Mutating a minibinder against acylphosphatase

The target is acylphosphatase from Protostomia.

Target sequence: MNSNPSKSKPSVTRTSLTSQRGSLPSTTTGGLVSIDFEIRGKVQGVHFRKYTQRKATELRLRGWCKNTEHGTVAGRMEGERLQIDMMKDWLKRVGSPKSRIDGADFKTAKAISSFSYGDFQIIK

Starting binder sequence: SMYTLTVQIESGGNTTTFQYTFEADSPGAKEELLELIREDVAEILDKEIMEEFLKNLRSFLRYFFKFIKKEKKKGKKPEPKTITFVYVINQ

Backbone model:
Amino acid sequence: MNSNPSKSKPSVTRTSLTSQRGSLPSTTTGGLVSIDFEIRGKVQGVHFRKYTQRKATELRLRGWCKNTEHGTVAGRMEGERLQIDMMKDWLKRVGSPKSRIDGADFKTAKAISSFSYGDFQIIK
Amino acid sequence: SMYTLTVQIESGGNTTTFQYTFEADSPGAKEELLELIREDVAEILDKEIMEEFLKNLRSFLRYFFKFIKKEKKKGKKPEPKTITFVYVINQ
């Protein structure tokens, strides 16, 4: 007879711990996408690129962003679909604290087989 | 739905990775994740770094759970069921 009185099923389980030297590639490299973006609004002079870089890094996205001559911020981001979708939402709705986002344009996502960049950079 | 969260902590040339599976629809999943991850990283992070790490992780998880809830409300199924949070020491 089974008389185990206590059963607790955690909703969260740790599954692995790994320490490695060097940058880790994505374990799902076959699921990577690349997308170009341009953000319109009050997005220059408000640290938008810095916050974009910070958020992209946190989401394991690689690529770049820059201020354009037209007052927008343009860039490219590469990563897993879910994290790309989260970043698209952030670029459309959040941005840097002092920014005002009037619109966001995203080109059609392209499947890629590997990252084109080693990190997420602010350029020009 | 069951998700896998990968937490990457980068310091110098080293990366330490923790992975967790969790049910995103569980009411306590976020707090359970925070508690378990706190326990795991306490062995490798200094106290001041730990405070910043947890602040960023909590903000990330809050955003993630809101995002998933919003996507499900739109009738979408977010894919893949894996998500990575990266924290860089001395950034």

All structures and binding effects described here are predicted by computation, and none has been measured in the laboratory.

The first design applies I83Q+T84Y to the starting binder, which serves as the current lead. In its third strand, I83 lies against target L82, Q83 and M86, while T84 touches target R60 and hydrogen-bonds through its backbone to target Q83. The pair is predicted to impair binding severely. No reliable bound arrangement emerges; lost hydrophobic contact or crowding by tyrosine could be responsible, but the mutations are not separated.

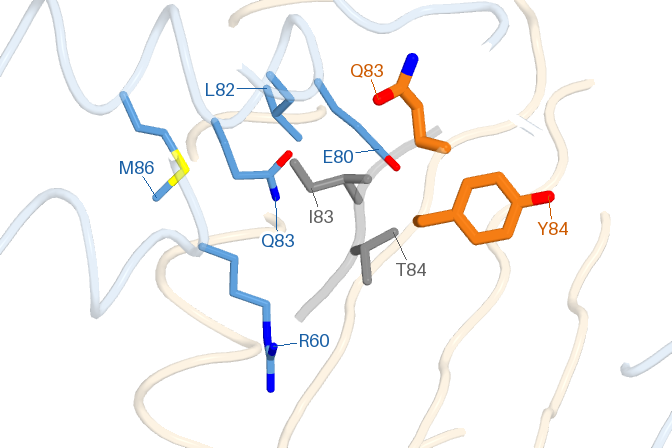
I83Q+T84Y near target R60, L82, Q83 and M86, with old side chains gray, new ones orange and target residues blue. Each close-up shows one of several predicted models, with close polar atoms joined by dashes; some don't hold up in repeat predictions, and the text doesn't count them.

Q8R changes a residue of the binder's first strand that only grazes target R60. The modelled interaction gets much weaker, and the binder cannot be placed with confidence. Repulsion from R60 is a possible cause in this particular arrangement.

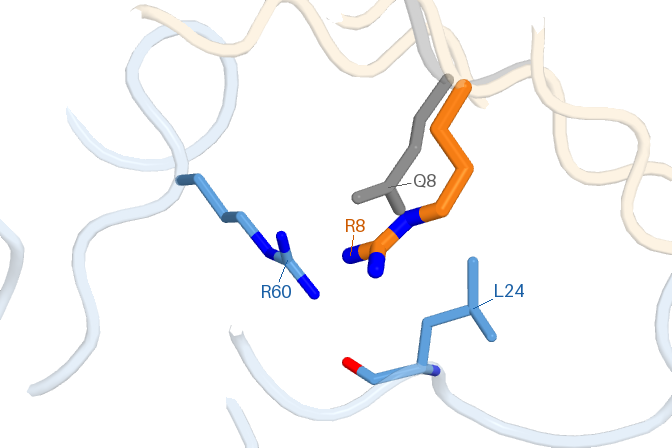
Q8R laid onto the earlier pose, with target L24 and R60.

In a binder loop, E79S replaces a glutamate whose backbone hydrogen-bonds to that of target L82. This is predicted to impair binding. Serine only brushes target R81 and L82, so the lost bond may account for the decline.

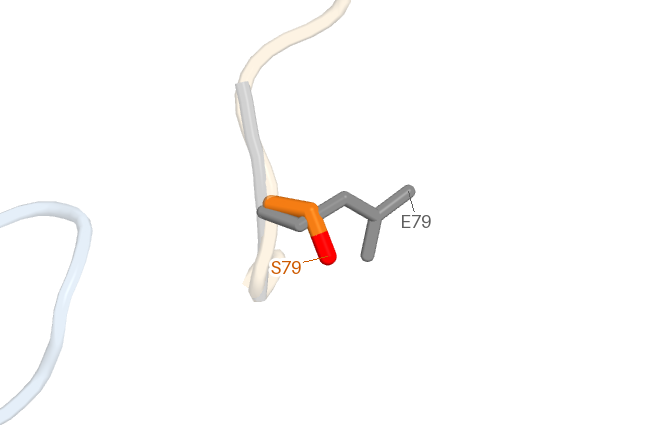
E79S, with no target residue near enough to draw.

V88T adds a hydroxyl to a third-strand position that has only slight contact with target T57. The modelled interaction becomes far weaker, with no dependable pose. So marginal a contact does not explain the result.

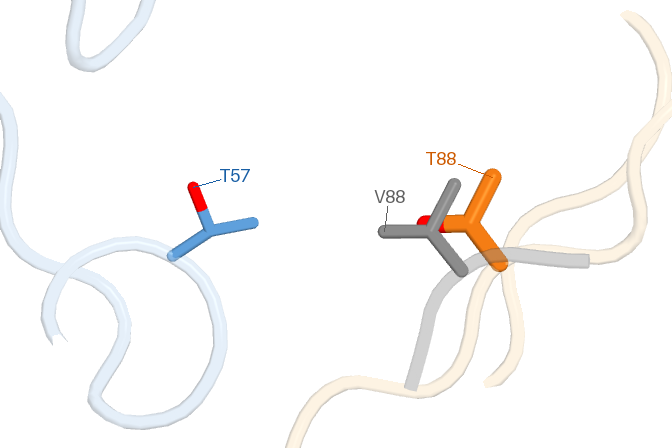
V88T beside target T57.

E32L alters the binder's first helix, where glutamate rests against target S11 and V12 and hydrogen-bonds to both. Predicted binding is impaired. Leucine still touches V12 but cannot form those bonds, which suggests that the polar group matters here.

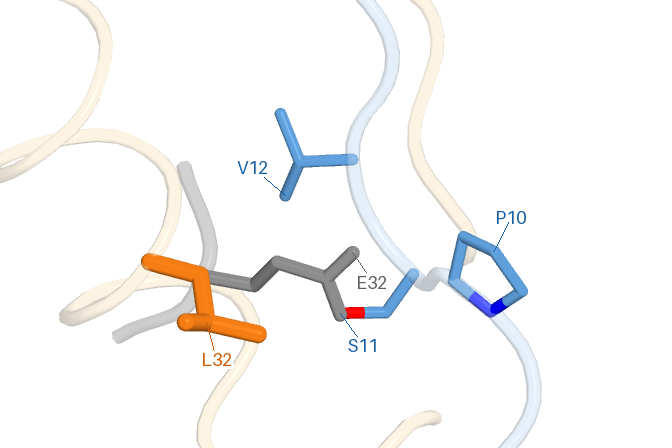
E32L with target P10, S11 and V12.

The next design is P80S+T84V. The loop proline skims target E80 and L82, and the threonine contacts target R60 and Q83. The modelled interaction gets stronger, and this design becomes the current lead. Serine only grazes L82, while valine preserves the threonine's contacts. Valine suits a strand and serine may relax the loop, but neither can be credited alone.

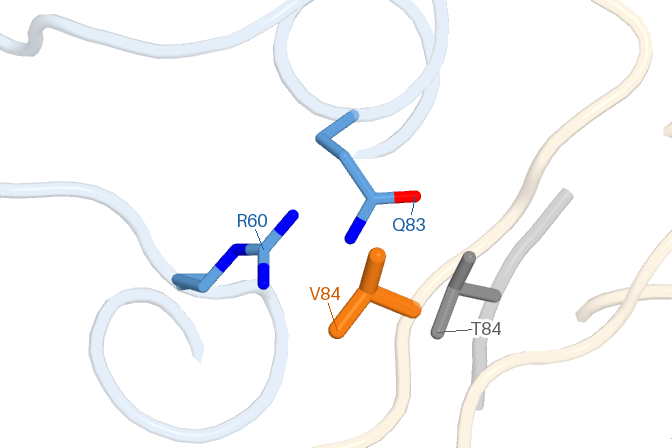
T84V with target R60 and Q83.

K70R changes a lysine in the binder's second helix that forms a salt bridge with target D89, close to the like charge of target R93. The mutation is predicted to improve binding and is carried forward. Arginine keeps the bridge and also lies against R93. Its flat guanidinium group can stack with another arginine, which may offset the repulsion.

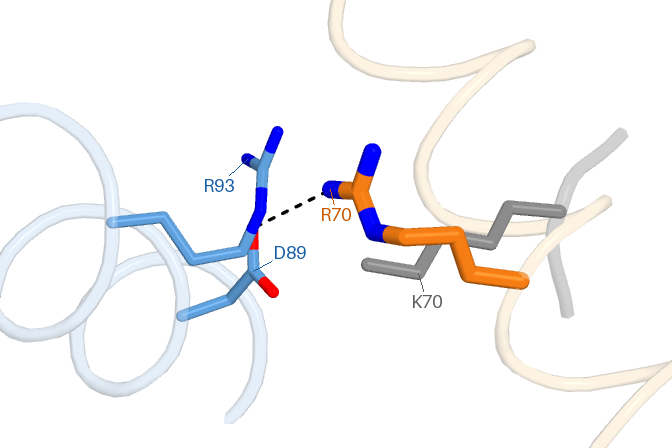
K70R with target D89 and R93.

V86D places an acid in the third strand, where valine touches target E58 and R60 and makes a backbone hydrogen bond with E58. The modelled interaction strengthens, making this the current lead. The binder shifts, exchanging those contacts for a salt bridge to target R62, while binder Y3, S59 and F60 newly meet target L82, E58 and Q83, respectively. A negative charge plausibly suits this arginine-bearing loop, although the shift may contribute too.

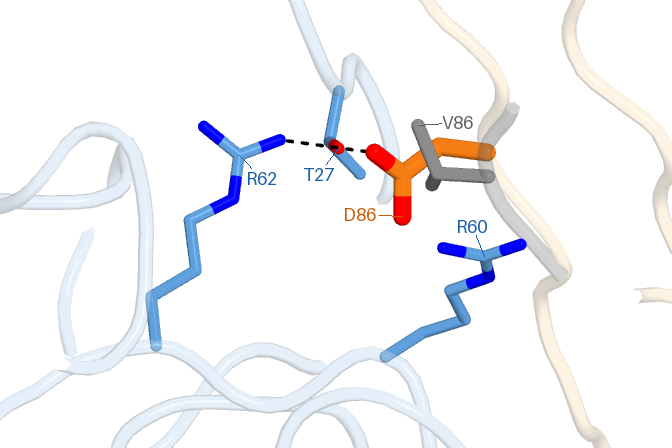
V86D with target T27, R60 and R62, the old binder laid onto the new pose.

I83A shortens the binder side chain resting on target L82 and Q83. Predicted binding is essentially unchanged, and the current lead stays. Alanine scarcely reaches either residue, so the bulk of isoleucine appears dispensable in this pose.

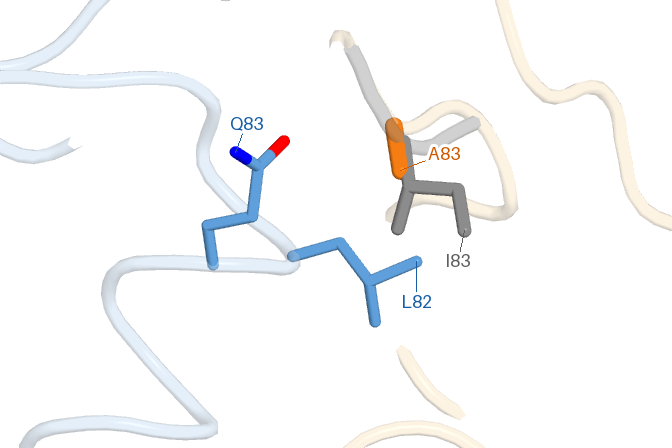
I83A with target L82 and Q83.

E79S is now applied to the current lead, in which E79 has no persistent target contact. The modelled interaction holds about level, and the mutation is not kept. Serine touches target R81 and hydrogen-bonds to target D85. Unlike before, there is no backbone bond to lose, which may explain the different outcome.

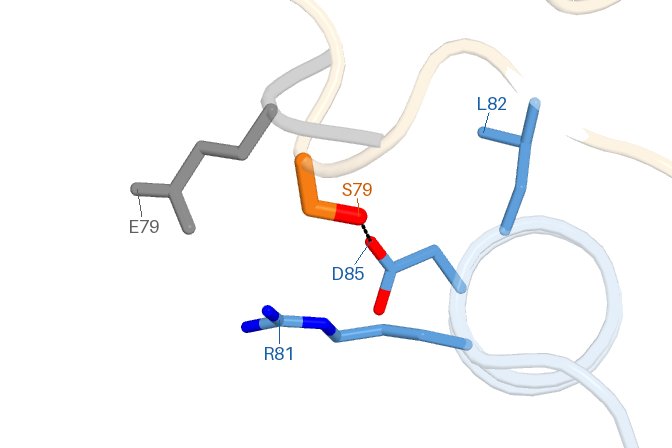
E79S with target R81, L82 and D85.

Q8R+N14I changes the binder's first two strands. Q8 now skims target S26, T27 and T28, and N14 skims target Q20 and R21. The pair leaves predicted binding about the same and is set aside. Arginine lies against target L24 and P25 and hydrogen-bonds to the P25 backbone, while isoleucine makes only glancing contacts. The new surroundings may accommodate the arginine, though compensation by N14I cannot be excluded.

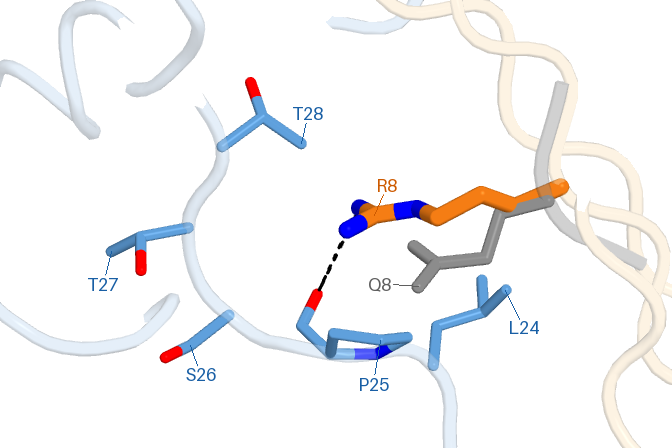
Q8R with target residues L24 to T28.

Q19K falls in the binder's second strand, where glutamine pairs through its backbone with target T15 and S16. The modelled interaction neither strengthens nor weakens, so the current lead stands. Lysine retains the same bonds, as expected for contacts made by the main chain.

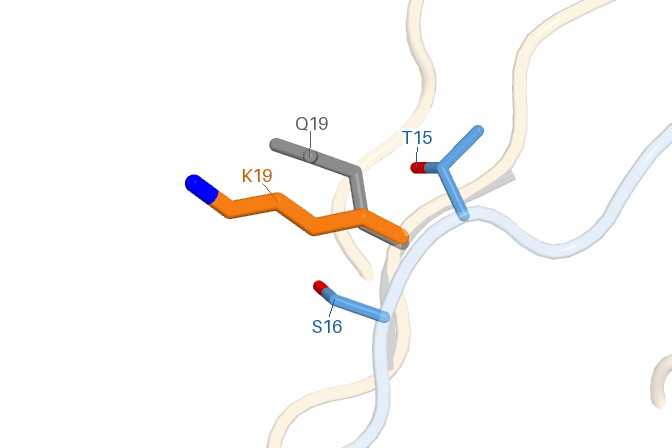
Q19K with target T15 and S16.

S59R enlarges a second-helix serine that sits against target E58. It is predicted to impair binding greatly. Arginine makes no salt bridge with E58 and hardly reaches it, while binder D86 loses its bridge to target R62 and binder Y63 leaves target L59. The long side chain may not fit where the helix approaches the target.

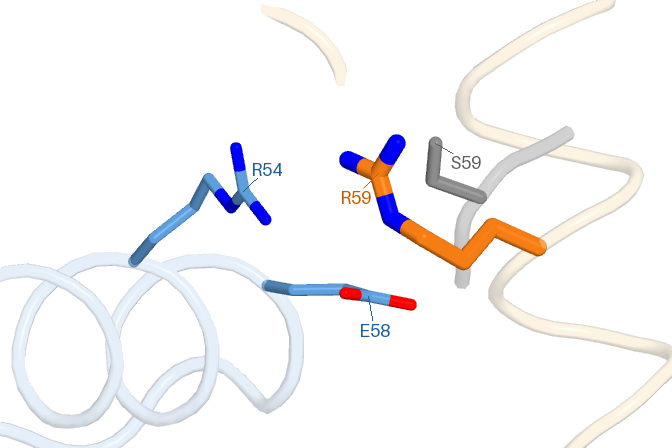
S59R with target R54 and E58.

T21L replaces a second-strand threonine that pairs with the backbone of target T13 and touches target T15. The modelled interaction weakens sharply. The pairing survives, but the T15 contact disappears, as do more distant contacts of binder Y63, V84 and F85. A compact, beta-branched residue may hold this strand in place better than leucine.

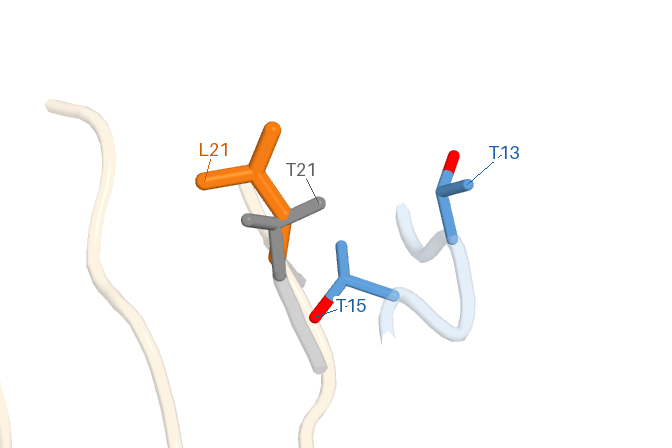
T21L with target T13 and T15.

Q19R+F64L combines a change at the glutamine paired with target T15 and S16 with one at a second-helix phenylalanine resting on target M86. Together they are predicted to impair binding heavily. Arginine keeps the pairing and adds a hydrogen bond to S16, and leucine still meets M86, but the contacts that binder Y3, S59 and F60 gained with V86D are lost. Since lysine is tolerated at position 19, suspicion falls on F64L, without proof.

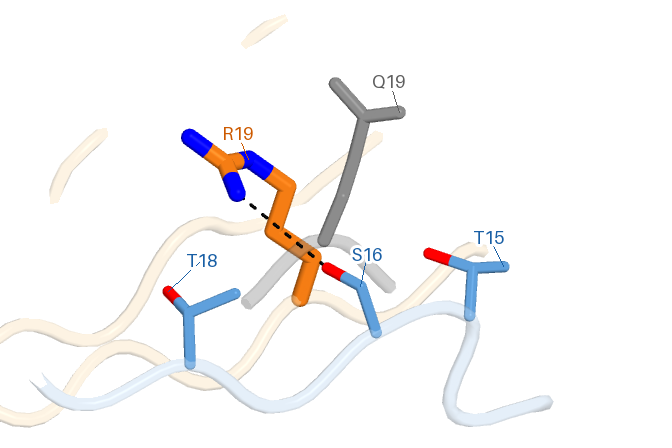
Q19R with target T15, S16 and T18.

T15V+Q19K alters two second-strand residues, binder T15 pairing with target Q20 and binder Q19 with target T15 and S16. Predicted binding hardly moves, and neither mutation is retained. The backbone bonds persist, and valine also touches target S23 and L24. Its resemblance to threonine in shape probably makes the exchange easy.

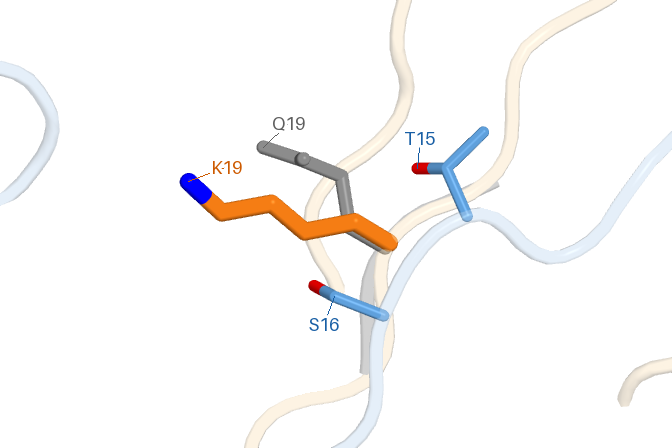
Q19K, from T15V+Q19K, with target T15 and S16.

N56R changes a second-helix asparagine in light contact with target R60. The modelled interaction gets much weaker. Arginine presses against the like charge of target R54, and binder S59, F60 and Y63 lose contacts with target E58, Q83 and L59. Unlike R70, it has no salt bridge to the target, so repulsion may displace the helix.

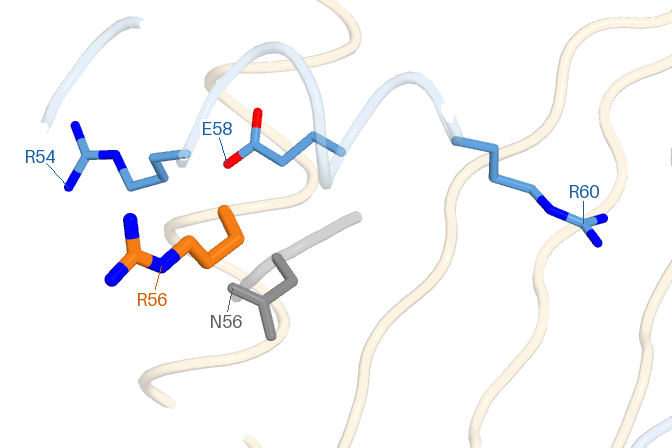
N56R with target R54, E58 and R60.

E10L removes a first-strand charge that makes no lasting contact with the target. No real change in binding is predicted, and the current lead remains. Leucine also fails to engage the target, which probably explains the indifference.

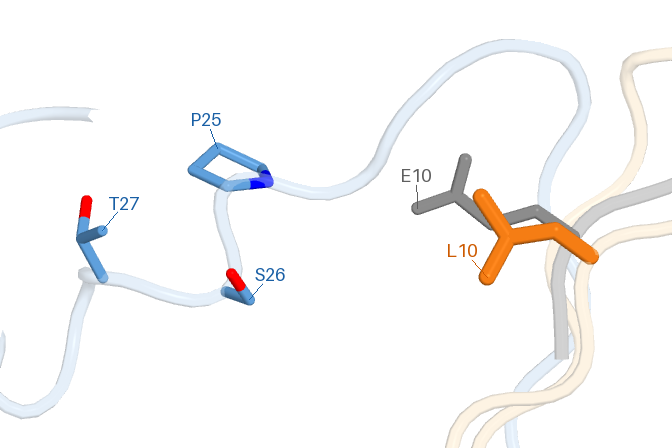
E10L with target P25, S26 and T27.

T15L+F64Y changes the binder threonine paired with target Q20 and the phenylalanine against target M86. The combination is predicted to impair binding drastically, leaving no trustworthy pose. Leucine lacks the beta branch shared by threonine and valine, and tyrosine brings a hydroxyl to a hydrophobic contact; either could be the cause.

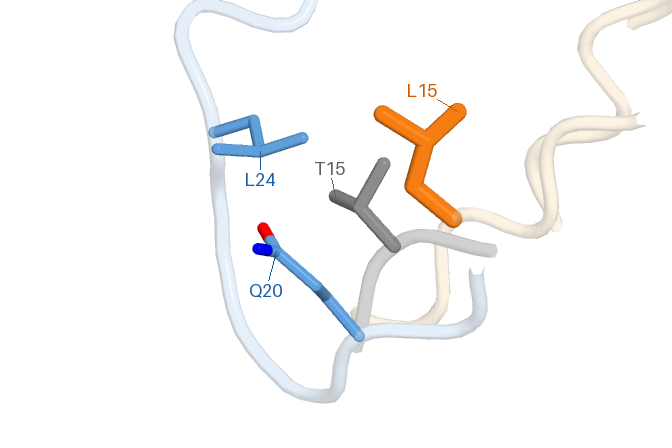
T15L with target Q20 and L24.

The best design overall carries K70R+P80S+T84V+V86D. Its interface is modelled with confidence, and it is predicted to bind far better than the starting binder.

Final binder sequence: SMYTLTVQIESGGNTTTFQYTFEADSPGAKEELLELIREDVAEILDKEIMEEFLKNLRSFLRYFFKFIKREKKKGKKPESKTIVFDYVINQ

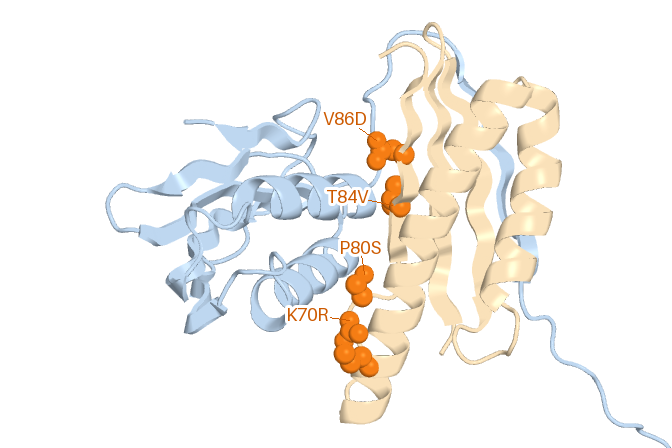
The final complex, with the target pale blue, the binder pale orange and the mutated side chains as orange spheres.

The predictions favor a binder that pairs a strand with target S11 to Q20, using the backbone of binder positions 15 to 23. Lysine is tolerated at 19 and valine at 15, whereas 21 prefers threonine to leucine. Alongside this strand, binder E32 supplies a hydrogen bond to target S11, and binder D40 forms a salt bridge with target R14.

On the target's helices, the models favor aromatic residues at binder positions 60, 63, 64 and 67, covering target L59, M86 and W90. Both designs that replace F64 fare much worse, although each carries another mutation. The favored charges are arginine at binder 70, facing target D89 and R93, and aspartate at binder 86, facing target R62. Valine at 84 and serine at 80 are supported only as a pair.

The predictions argue against arginine at binder 56 or 59, leucine at 21 or 32, threonine at 88, and the I83Q+T84Y combination. Extra contacts from binder positions 8 and 79 bring no predicted gain, and the cost of mutating them appears to depend on the rest of the design.